Researcher: The target is a DUF2513 domain-containing protein from Marinilactibacillus psychrotolerans: MDYFDLYKQVLIVIREERPRDGQSLIKEMNQKNVILEALNEGVGSDLLVQFTFETLENLIEENLIKGKIVRTKEGTLYTIEHLTTAGHQYLQYTKDPTTKEKIKSVLREEGIPMTPQALTKVIARLVL

The starting binder is a nanobody of 112 residues: EVQLVESGGGLVQAGGSLRLSCVASGITLSGYISAWYRQPPGNERDWVATIAQDLTVYADSVKGRFTVSRDNAKNTLYLQMNSLEPEDTATYYCWDFVYQIWGQGTLVTVSS

The predicted pose of the binder on its target:
């Protein structure tokens, strides 16, 4: 699973399709190439839902997406308003094909594990 | 109301075949990601097969023996299971990506 491509696709979907909640986001992600490629590699579709919601949550927490996370007995609910200025700036930065390698280099140099949370924090630092 | 209802399970001899069905209501399966999972007795749920548009993908343990397909007119997902083995014994579940729902399951027992 390529988390860089997943993060980018989530931001693009929010900018272009304006889903208002987690369910609408999943519906827009349904057949995007990042999802289909992961399926072709044998990643379960239930896990891809989990990874997509984790991505959304991380991007909200790091202020690339304006939205809310509400924890309930039945599960976590998300509202999605829009991309922040930082979210838009990151998408502009990703037009440079070397962006992925720059982010990976920062993680390696700082000795930070390659986790989704660490990735999101490095992305936020590059655009803020 | 969104529902997935599996059917077609039963007892079959090793080497035999079964065709499982998953009928969806409240959603349209065409254009969405759907999958089959199975849970052997006393074990965790395992992925079996996925269908998405023109893409079909199978777990290594079932490749060449199982075929996933979809009939859009009947809003039904199928799993054709051939050359069944005792280790294929499990409750088989249908899963929908968009609505994140499971069916109730259908039991397949393969006797030697």
């Amino acid at each position: 699973m390529d988390y860089f491509d997943l993060y980018k696709q989530v931001l693009i979907v929010i900018r272009e399709e304006r889903p208002r909640d987690g369910q609408s986001l999943i519906k827009e992600m349904n057949q995007k190439n990042v999802i289909l490629e992961a399926l072709n590699e044998g990643v379960g579709s239930d896990l891809l839902v989990q990874f997509t919601f984790e991505t959304l949550e991380n991007l909200i927490e790091e202020n690339l997406i304006k939205g809310k996370i509400v924890r309930t007995k039945e599960g976590t609910l998300y509202t999605i308003e829009h991309l922040t200025t930082a979210g838009h700036q990151y998408l502009q930065y990703t037009k440079d094909p070397t962006t992925k390698e720059k982010i990976k280099s920062v993680l390696r140099e700082e000795g930070i594990p390659m986790t989704p949370q660490a990735l999101t924090k490095v992305i936020a630092r590059l655009v803020l | 109301e969104v529902q997935l209802v599996e059917s077609g399970g039963g007892l079959v001899q090793a080497g035999g075949s079964l065709r499982l069905s998953c009928v969806a209501s409240g959603i349209t399966l065409s254009g969405y990601i759907s999958a089959w999972y199975r849970q052997p007795p006393g074990n965790e749920r395992d992925w079996v097969a996925t269908i998405a548009q023109d893409l079909t993908v199978y777990a290594d343990s079932v490749k060449g023996r199982f075929t996933v397909s979809r009939d859009n007119a009947k809003n039904t997902l199928y799993l054709q299971m051939n050359s069944l083995e005792p280790e294929d014994t499990a409750t088989y579940y249908c899963w929908d990506f968009v609505y994140q729902i499971w069916g109730q399951g259908t039991l397949v027992t393969v006797s030697s």

How does it sit on the target?

Modeller: Every structure and binding outcome here comes from prediction, not measurement. Numbering runs sequentially along each chain, without an antibody scheme.

The nanobody covers a largely helical patch. Its CDR1 backbone hydrogen-bonds to the target's loop residues Asn30 and Gln31, while CDR2 rests against target Gln31, Leu39 and Asn40. In CDR3, Trp95 meets target Ser45 and Asp46, and Phe97 lies against target Ile26, Ser45, Leu48 and Val49. Framework Tyr37 adds hydrogen bonds to target Ser45 and Asp46.

Researcher: The first trial changes the binder's Gln53, which leans on target Gln31 from CDR2, to Asn. Tell me whether the variant gains or loses affinity.

Modeller: It gains predicted affinity and becomes the current lead. Asn53 keeps the packing and adds a hydrogen bond to target Gln31, which binder Ile33 now touches too. The shorter side chain probably places its amide better.

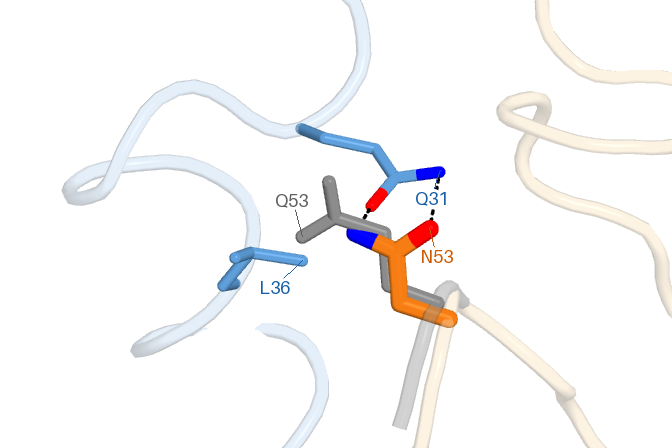
Gln53 to Asn, with the old side chain gray, the new one orange, and target Gln31 and Leu36 blue. In every panel, a dashed line is a polar contact in that particular model; a bond that most other predictions lack is treated as absent in the text.

Researcher: With Asn53 carried forward, Tyr32 in CDR1 only grazes target Lys27, Asn30 and Gln31. Say whether Tyr32 to Glu raises binding.

Modeller: It doesn't; predicted binding is flat, so the current lead stays. Glu32 brushes target Asn30 and Gln31. Binder Gln100 picks up target Phe53, while binder Ile33 loses target Gln31. The aromatic ring seems dispensable.

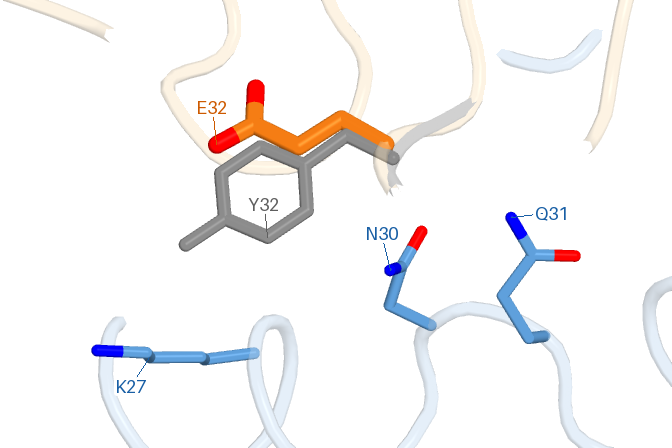
Tyr32 to Glu, with target Lys27, Asn30 and Gln31.

Researcher: Trp95 in CDR3 hydrogen-bonds to target Ser45 and rests on Asp46. Does Trp95 to Lys weaken or strengthen the association?

Modeller: It weakens it greatly in the prediction, and no reliable bound arrangement emerges. Lysine might seem a natural partner for the target's aspartate, but a flexible chain probably cannot replace the broad, rigid indole.

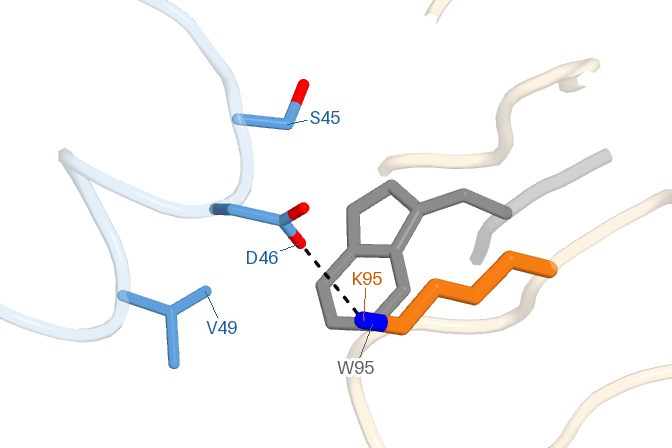
Trp95 to Lys, with target Ser45, Asp46 and Val49.

Researcher: Tyr99 in CDR3 only skims target Gln23 and Lys27. Suppose Tyr99 to Val were introduced. What would happen to binding?

Modeller: It would be expected to weaken sharply. Val99 skims only target Gln23, and the small contact changes don't explain so large a loss. Tyrosine may help shape the loop.

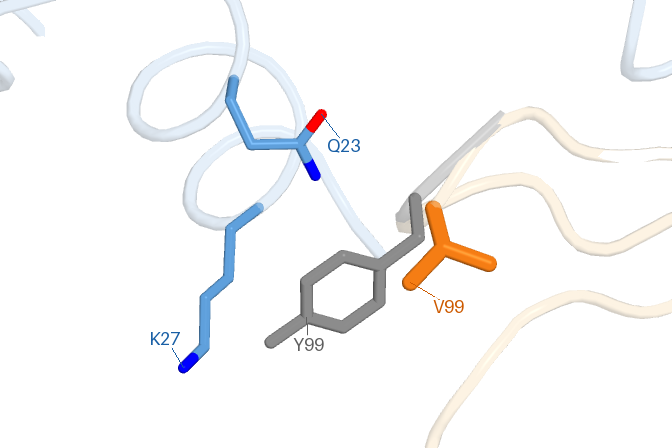
Tyr99 to Val, with target Gln23 and Lys27.

Researcher: True or false: at that same lightly touching position, Tyr99 to Asp changes binding very little compared with the current lead.

Modeller: False; predicted binding deteriorates badly. Asp99 also just reaches target Gln23. With both a small hydrophobe and an acid faring poorly, the ring may have a structural role.

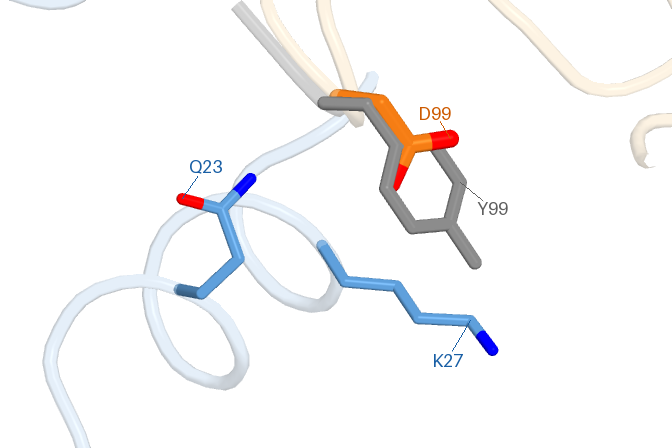
Tyr99 to Asp, with target Gln23 and Lys27.

Researcher: Val98 in CDR3 lies against target Lys27 and Asn30, and its backbone hydrogen-bonds to target Gln23. Does Val98 to Asp undermine what the current lead does well?

Modeller: Yes, modelled binding is weaker. Asp98 keeps the contacts with target Gln23 and Lys27 and hydrogen-bonds to Asn30, but binder Ile33 loses its backbone bond to that asparagine. The new bond may compete with the old, and partly burying a charge is usually costly.

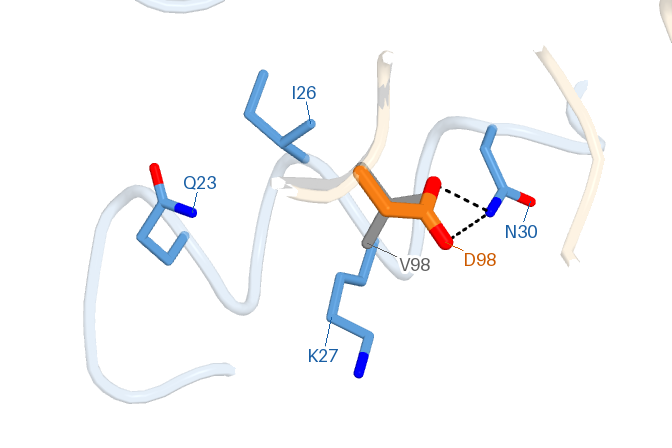
Val98 to Asp, with target Gln23, Ile26, Lys27 and Asn30.

Researcher: Staying with that valine beside target Lys27 and Asn30, tell me whether Val98 to Trp gains or loses affinity.

Modeller: It loses a great deal of predicted affinity. The variant has no dependable placement, so its contacts are unknown. The indole may be too bulky for a spot that suits valine.

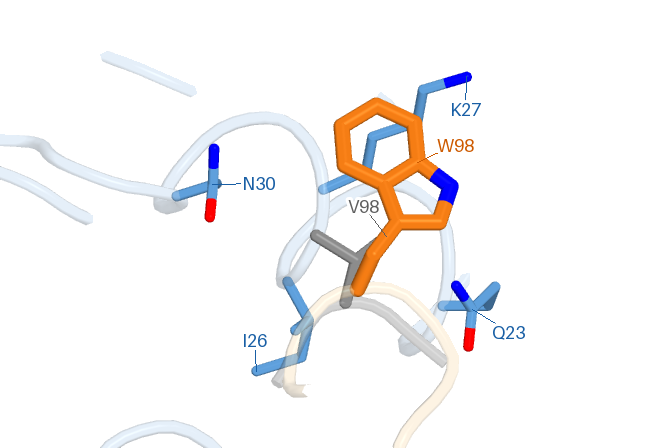
Val98 to Trp, laid onto the current lead's pose, with target Gln23, Ile26, Lys27 and Asn30.

Researcher: Say whether Val98 to Pro raises binding, at the residue whose backbone bonds to target Gln23.

Modeller: It doesn't; it lowers predicted binding steeply, again leaving the pose uncertain. Proline is near valine in size, but lacks a backbone NH and restricts the loop's shape, either of which could disturb that bond.

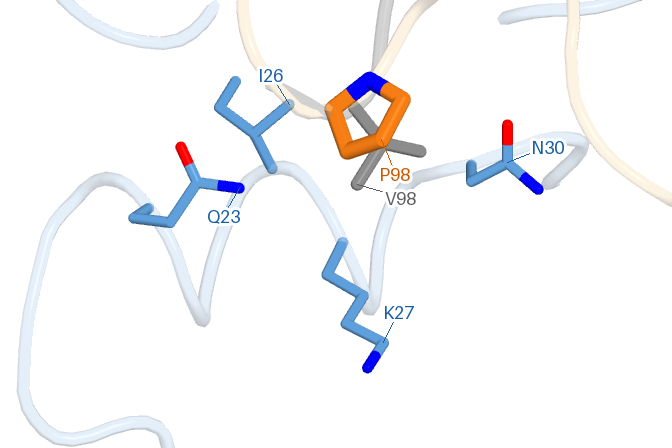
Val98 to Pro, laid onto the current lead's pose, with target Gln23, Ile26, Lys27 and Asn30.

Researcher: Leu55 in CDR2 sits against target Asn40. Does Leu55 to Asn weaken or strengthen the association?

Modeller: It weakens the computed association greatly. Asn55 hardly reaches target Asn40, and new packing between binder Val57 and target Leu39 doesn't compensate. Leucine's nonpolar bulk probably covers this helix better than a small amide can.

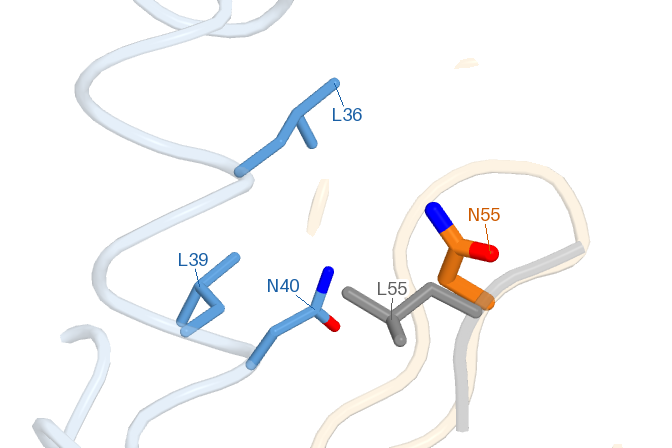
Leu55 to Asn, with target Leu36, Leu39 and Asn40.

Researcher: Ala52 in CDR2 makes glancing contact with target Gln31, Leu36 and Leu39. Suppose the mutation were Ala52 to Lys. What would happen?

Modeller: Binding is predicted to fall a long way. Lys52 presses against target Leu36, but binder Asn53 loses its hydrogen bond to target Gln31. The longer side chain may push its neighbours out of position.

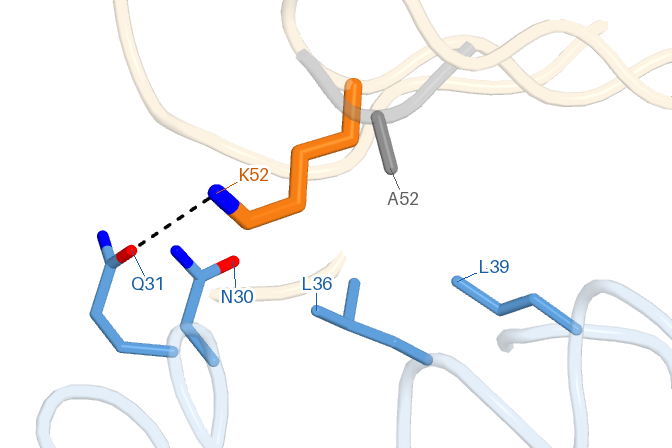
Ala52 to Lys, with target Asn30, Gln31, Leu36 and Leu39.

Researcher: Back at the binder's leucine on target Asn40, true or false: Leu55 to Gln changes binding very little.

Modeller: False; modelled binding deteriorates severely. Gln55 loses the packing on target Asn40 and merely brushes Leu36. A longer amide is no rescue, suggesting that leucine's shape and hydrophobicity matter more than reach.

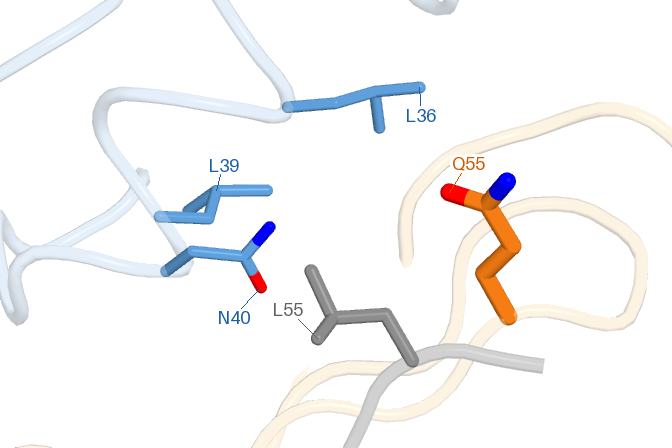
Leu55 to Gln, with target Leu36, Leu39 and Asn40.

Researcher: Does Ala52 to Phe, replacing the methyl near target Gln31, Leu36 and Leu39, undermine the current lead?

Modeller: Yes, predicted binding is far weaker. The ring meets target Gln31 and Leu36, but binder Gly31 and Asn53 both lose their hydrogen bonds to that glutamine. As with lysine, extra bulk seems to buy packing at the expense of nearby bonds.

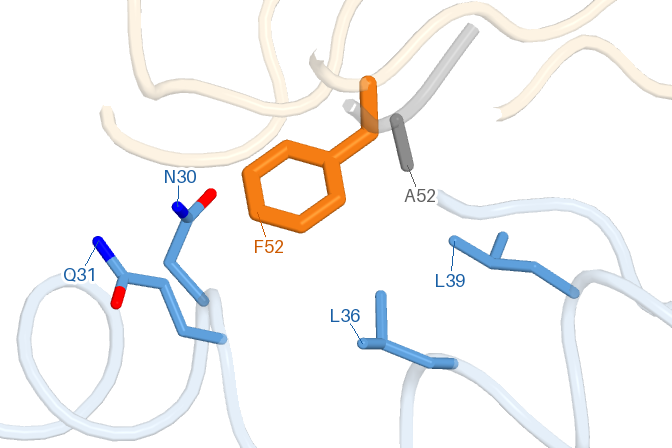
Ala52 to Phe, with target Asn30, Gln31, Leu36 and Leu39.

Researcher: Tell me whether Leu55 to Lys, again at the contact with target Asn40, gains or loses affinity.

Modeller: It loses heavily in predicted affinity, with no trustworthy pose to inspect. Like the amides, lysine puts a polar end where a nonpolar one appears to be preferred.

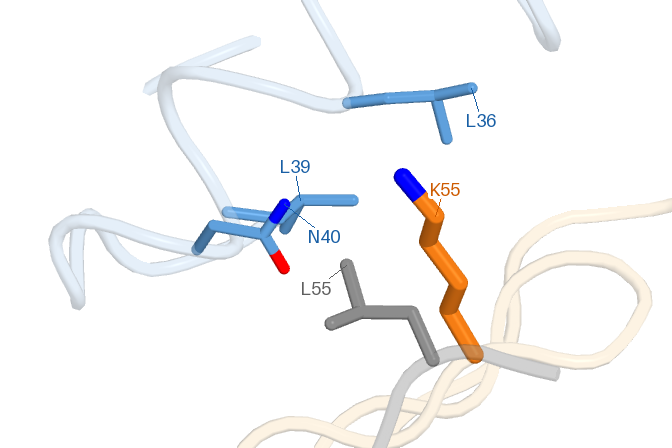
Leu55 to Lys, with target Leu36, Leu39 and Asn40.

Researcher: The current lead still has Tyr32 grazing target Lys27, Asn30 and Gln31. Say whether Tyr32 to Asn raises binding.

Modeller: It does in the prediction, and Asn32 joins Asn53 in the current lead. Asn32 lightly touches target Asn30 and Gln31; binder Gln100 gains target Phe53, and binder Ile33 loses target Gln31. Glutamate produces the same shifts without a benefit, so these contacts don't explain the gain.

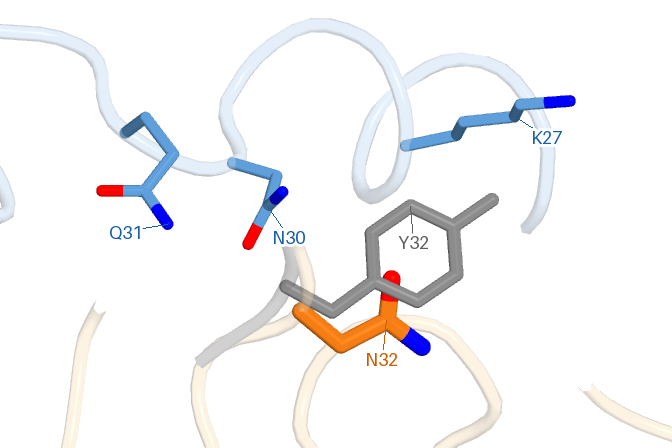
Tyr32 to Asn, with target Lys27, Asn30 and Gln31.

Researcher: In this new lead, Ser30 in CDR1 has no lasting target contact. Does Ser30 to Glu weaken or strengthen the association?

Modeller: It does neither, as modelled, so serine stays. Glu30 finds no steady partner either, and probably faces solvent. Binder Trp95 and Trp102 lose packing on target Ser45 and Asp46 respectively, at no evident cost.

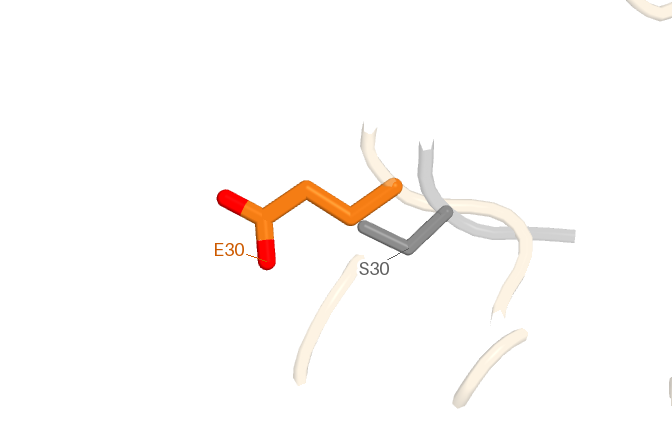
Ser30 to Glu, with no target residue close enough to draw.

Researcher: The current lead's Trp95 hydrogen-bonds to target Ser45 and spreads over Ser45, Asp46 and Val49. Suppose Trp95 to Asn were introduced. What would happen?

Modeller: Binding would be expected to weaken drastically. Asn95 scarcely touches target Ser45, and binder Gln100 and Trp102 lose packing as well. Together with the lysine trial, this suggests that the large ring supports the surrounding interface in a way that hydrogen-bonding ability alone cannot.

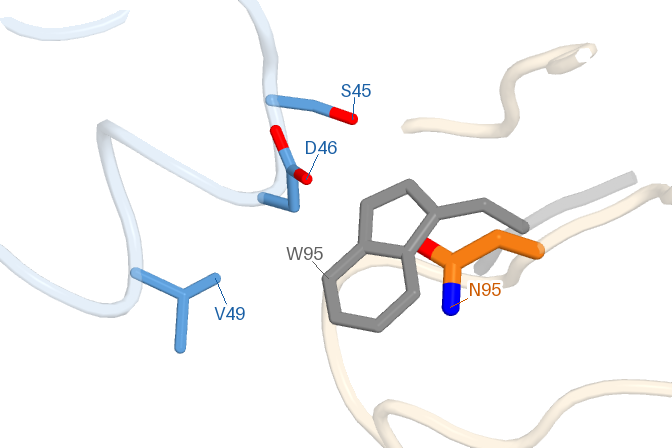
Trp95 to Asn, with target Ser45, Asp46 and Val49.

Researcher: Phe97 in CDR3 nestles among target Ile26, Asn30, Ile35, Ser45 and Val49. True or false: Phe97 to Gln changes binding very little.

Modeller: False; computed binding deteriorates greatly. Gln97 hydrogen-bonds to target Asn30 and the Ser45 backbone, but loses both isoleucines. CDR1 gains bonds to target Lys27, while binder Gly31, Ile33 and Tyr37 each lose a hydrogen bond. New polar contacts apparently cannot repay the loss of a ring in this hydrophobic patch.

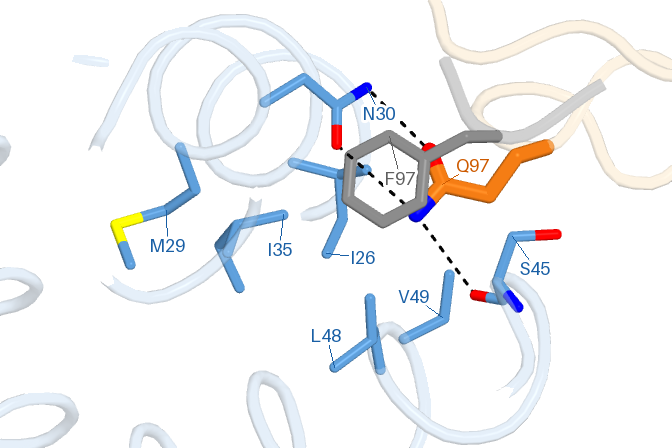
Phe97 to Gln, with target Ile26, Met29, Asn30, Ile35, Ser45, Leu48 and Val49.

Researcher: Which design is best overall?

Modeller: The one carrying Gln53 to Asn and Tyr32 to Asn. It is predicted to bind far better than the start, with moderate confidence in the modelled interface.

Its sequence is: EVQLVESGGGLVQAGGSLRLSCVASGITLSGNISAWYRQPPGNERDWVATIANDLTVYADSVKGRFTVSRDNAKNTLYLQMNSLEPEDTATYYCWDFVYQIWGQGTLVTVSS

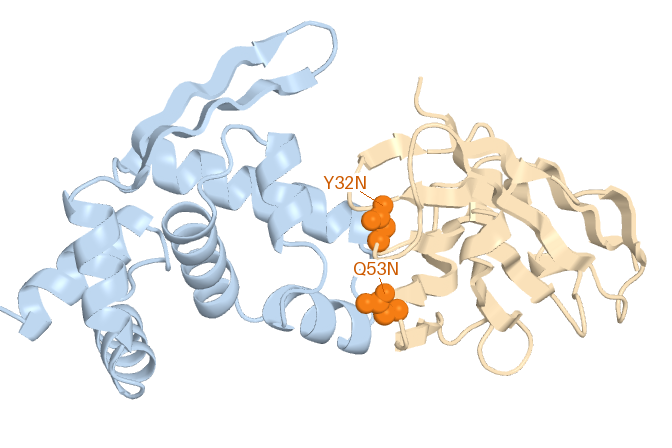
The final complex, with the target pale blue, the binder pale orange, and binder Asn32 and Asn53 as orange spheres.

Researcher: What does this target want from a binder?

Modeller: The predictions favor an aromatic core in CDR3: Trp95 over target Ser45, Asp46 and Val49, and Phe97 against target Ile26, Ile35 and Val49. Beside these they favor compact, nonpolar Val98, with its backbone bond to target Gln23, and Tyr99, despite its sparse contacts. CDR2 does best with a small residue at 52, a short amide at 53 for target Gln31, and hydrophobic Leu55 against target Asn40. In CDR1, Asn is the best residue tried at 32, and position 30 tolerates Glu.

Hydrogen bonds from the binder's Gly31 and Ile33 backbones, Tyr37 and Gln100 also support the modelled interface, though no trial tests those positions directly. The predictions argue against bulk at binder position 52, polar replacements at 55, 95 or 97, an acid, a large ring or proline at 98, and removing the ring at 99. They favor preserving the hydrogen bonds to target Asn30 and Gln31 over adding contacts that displace them.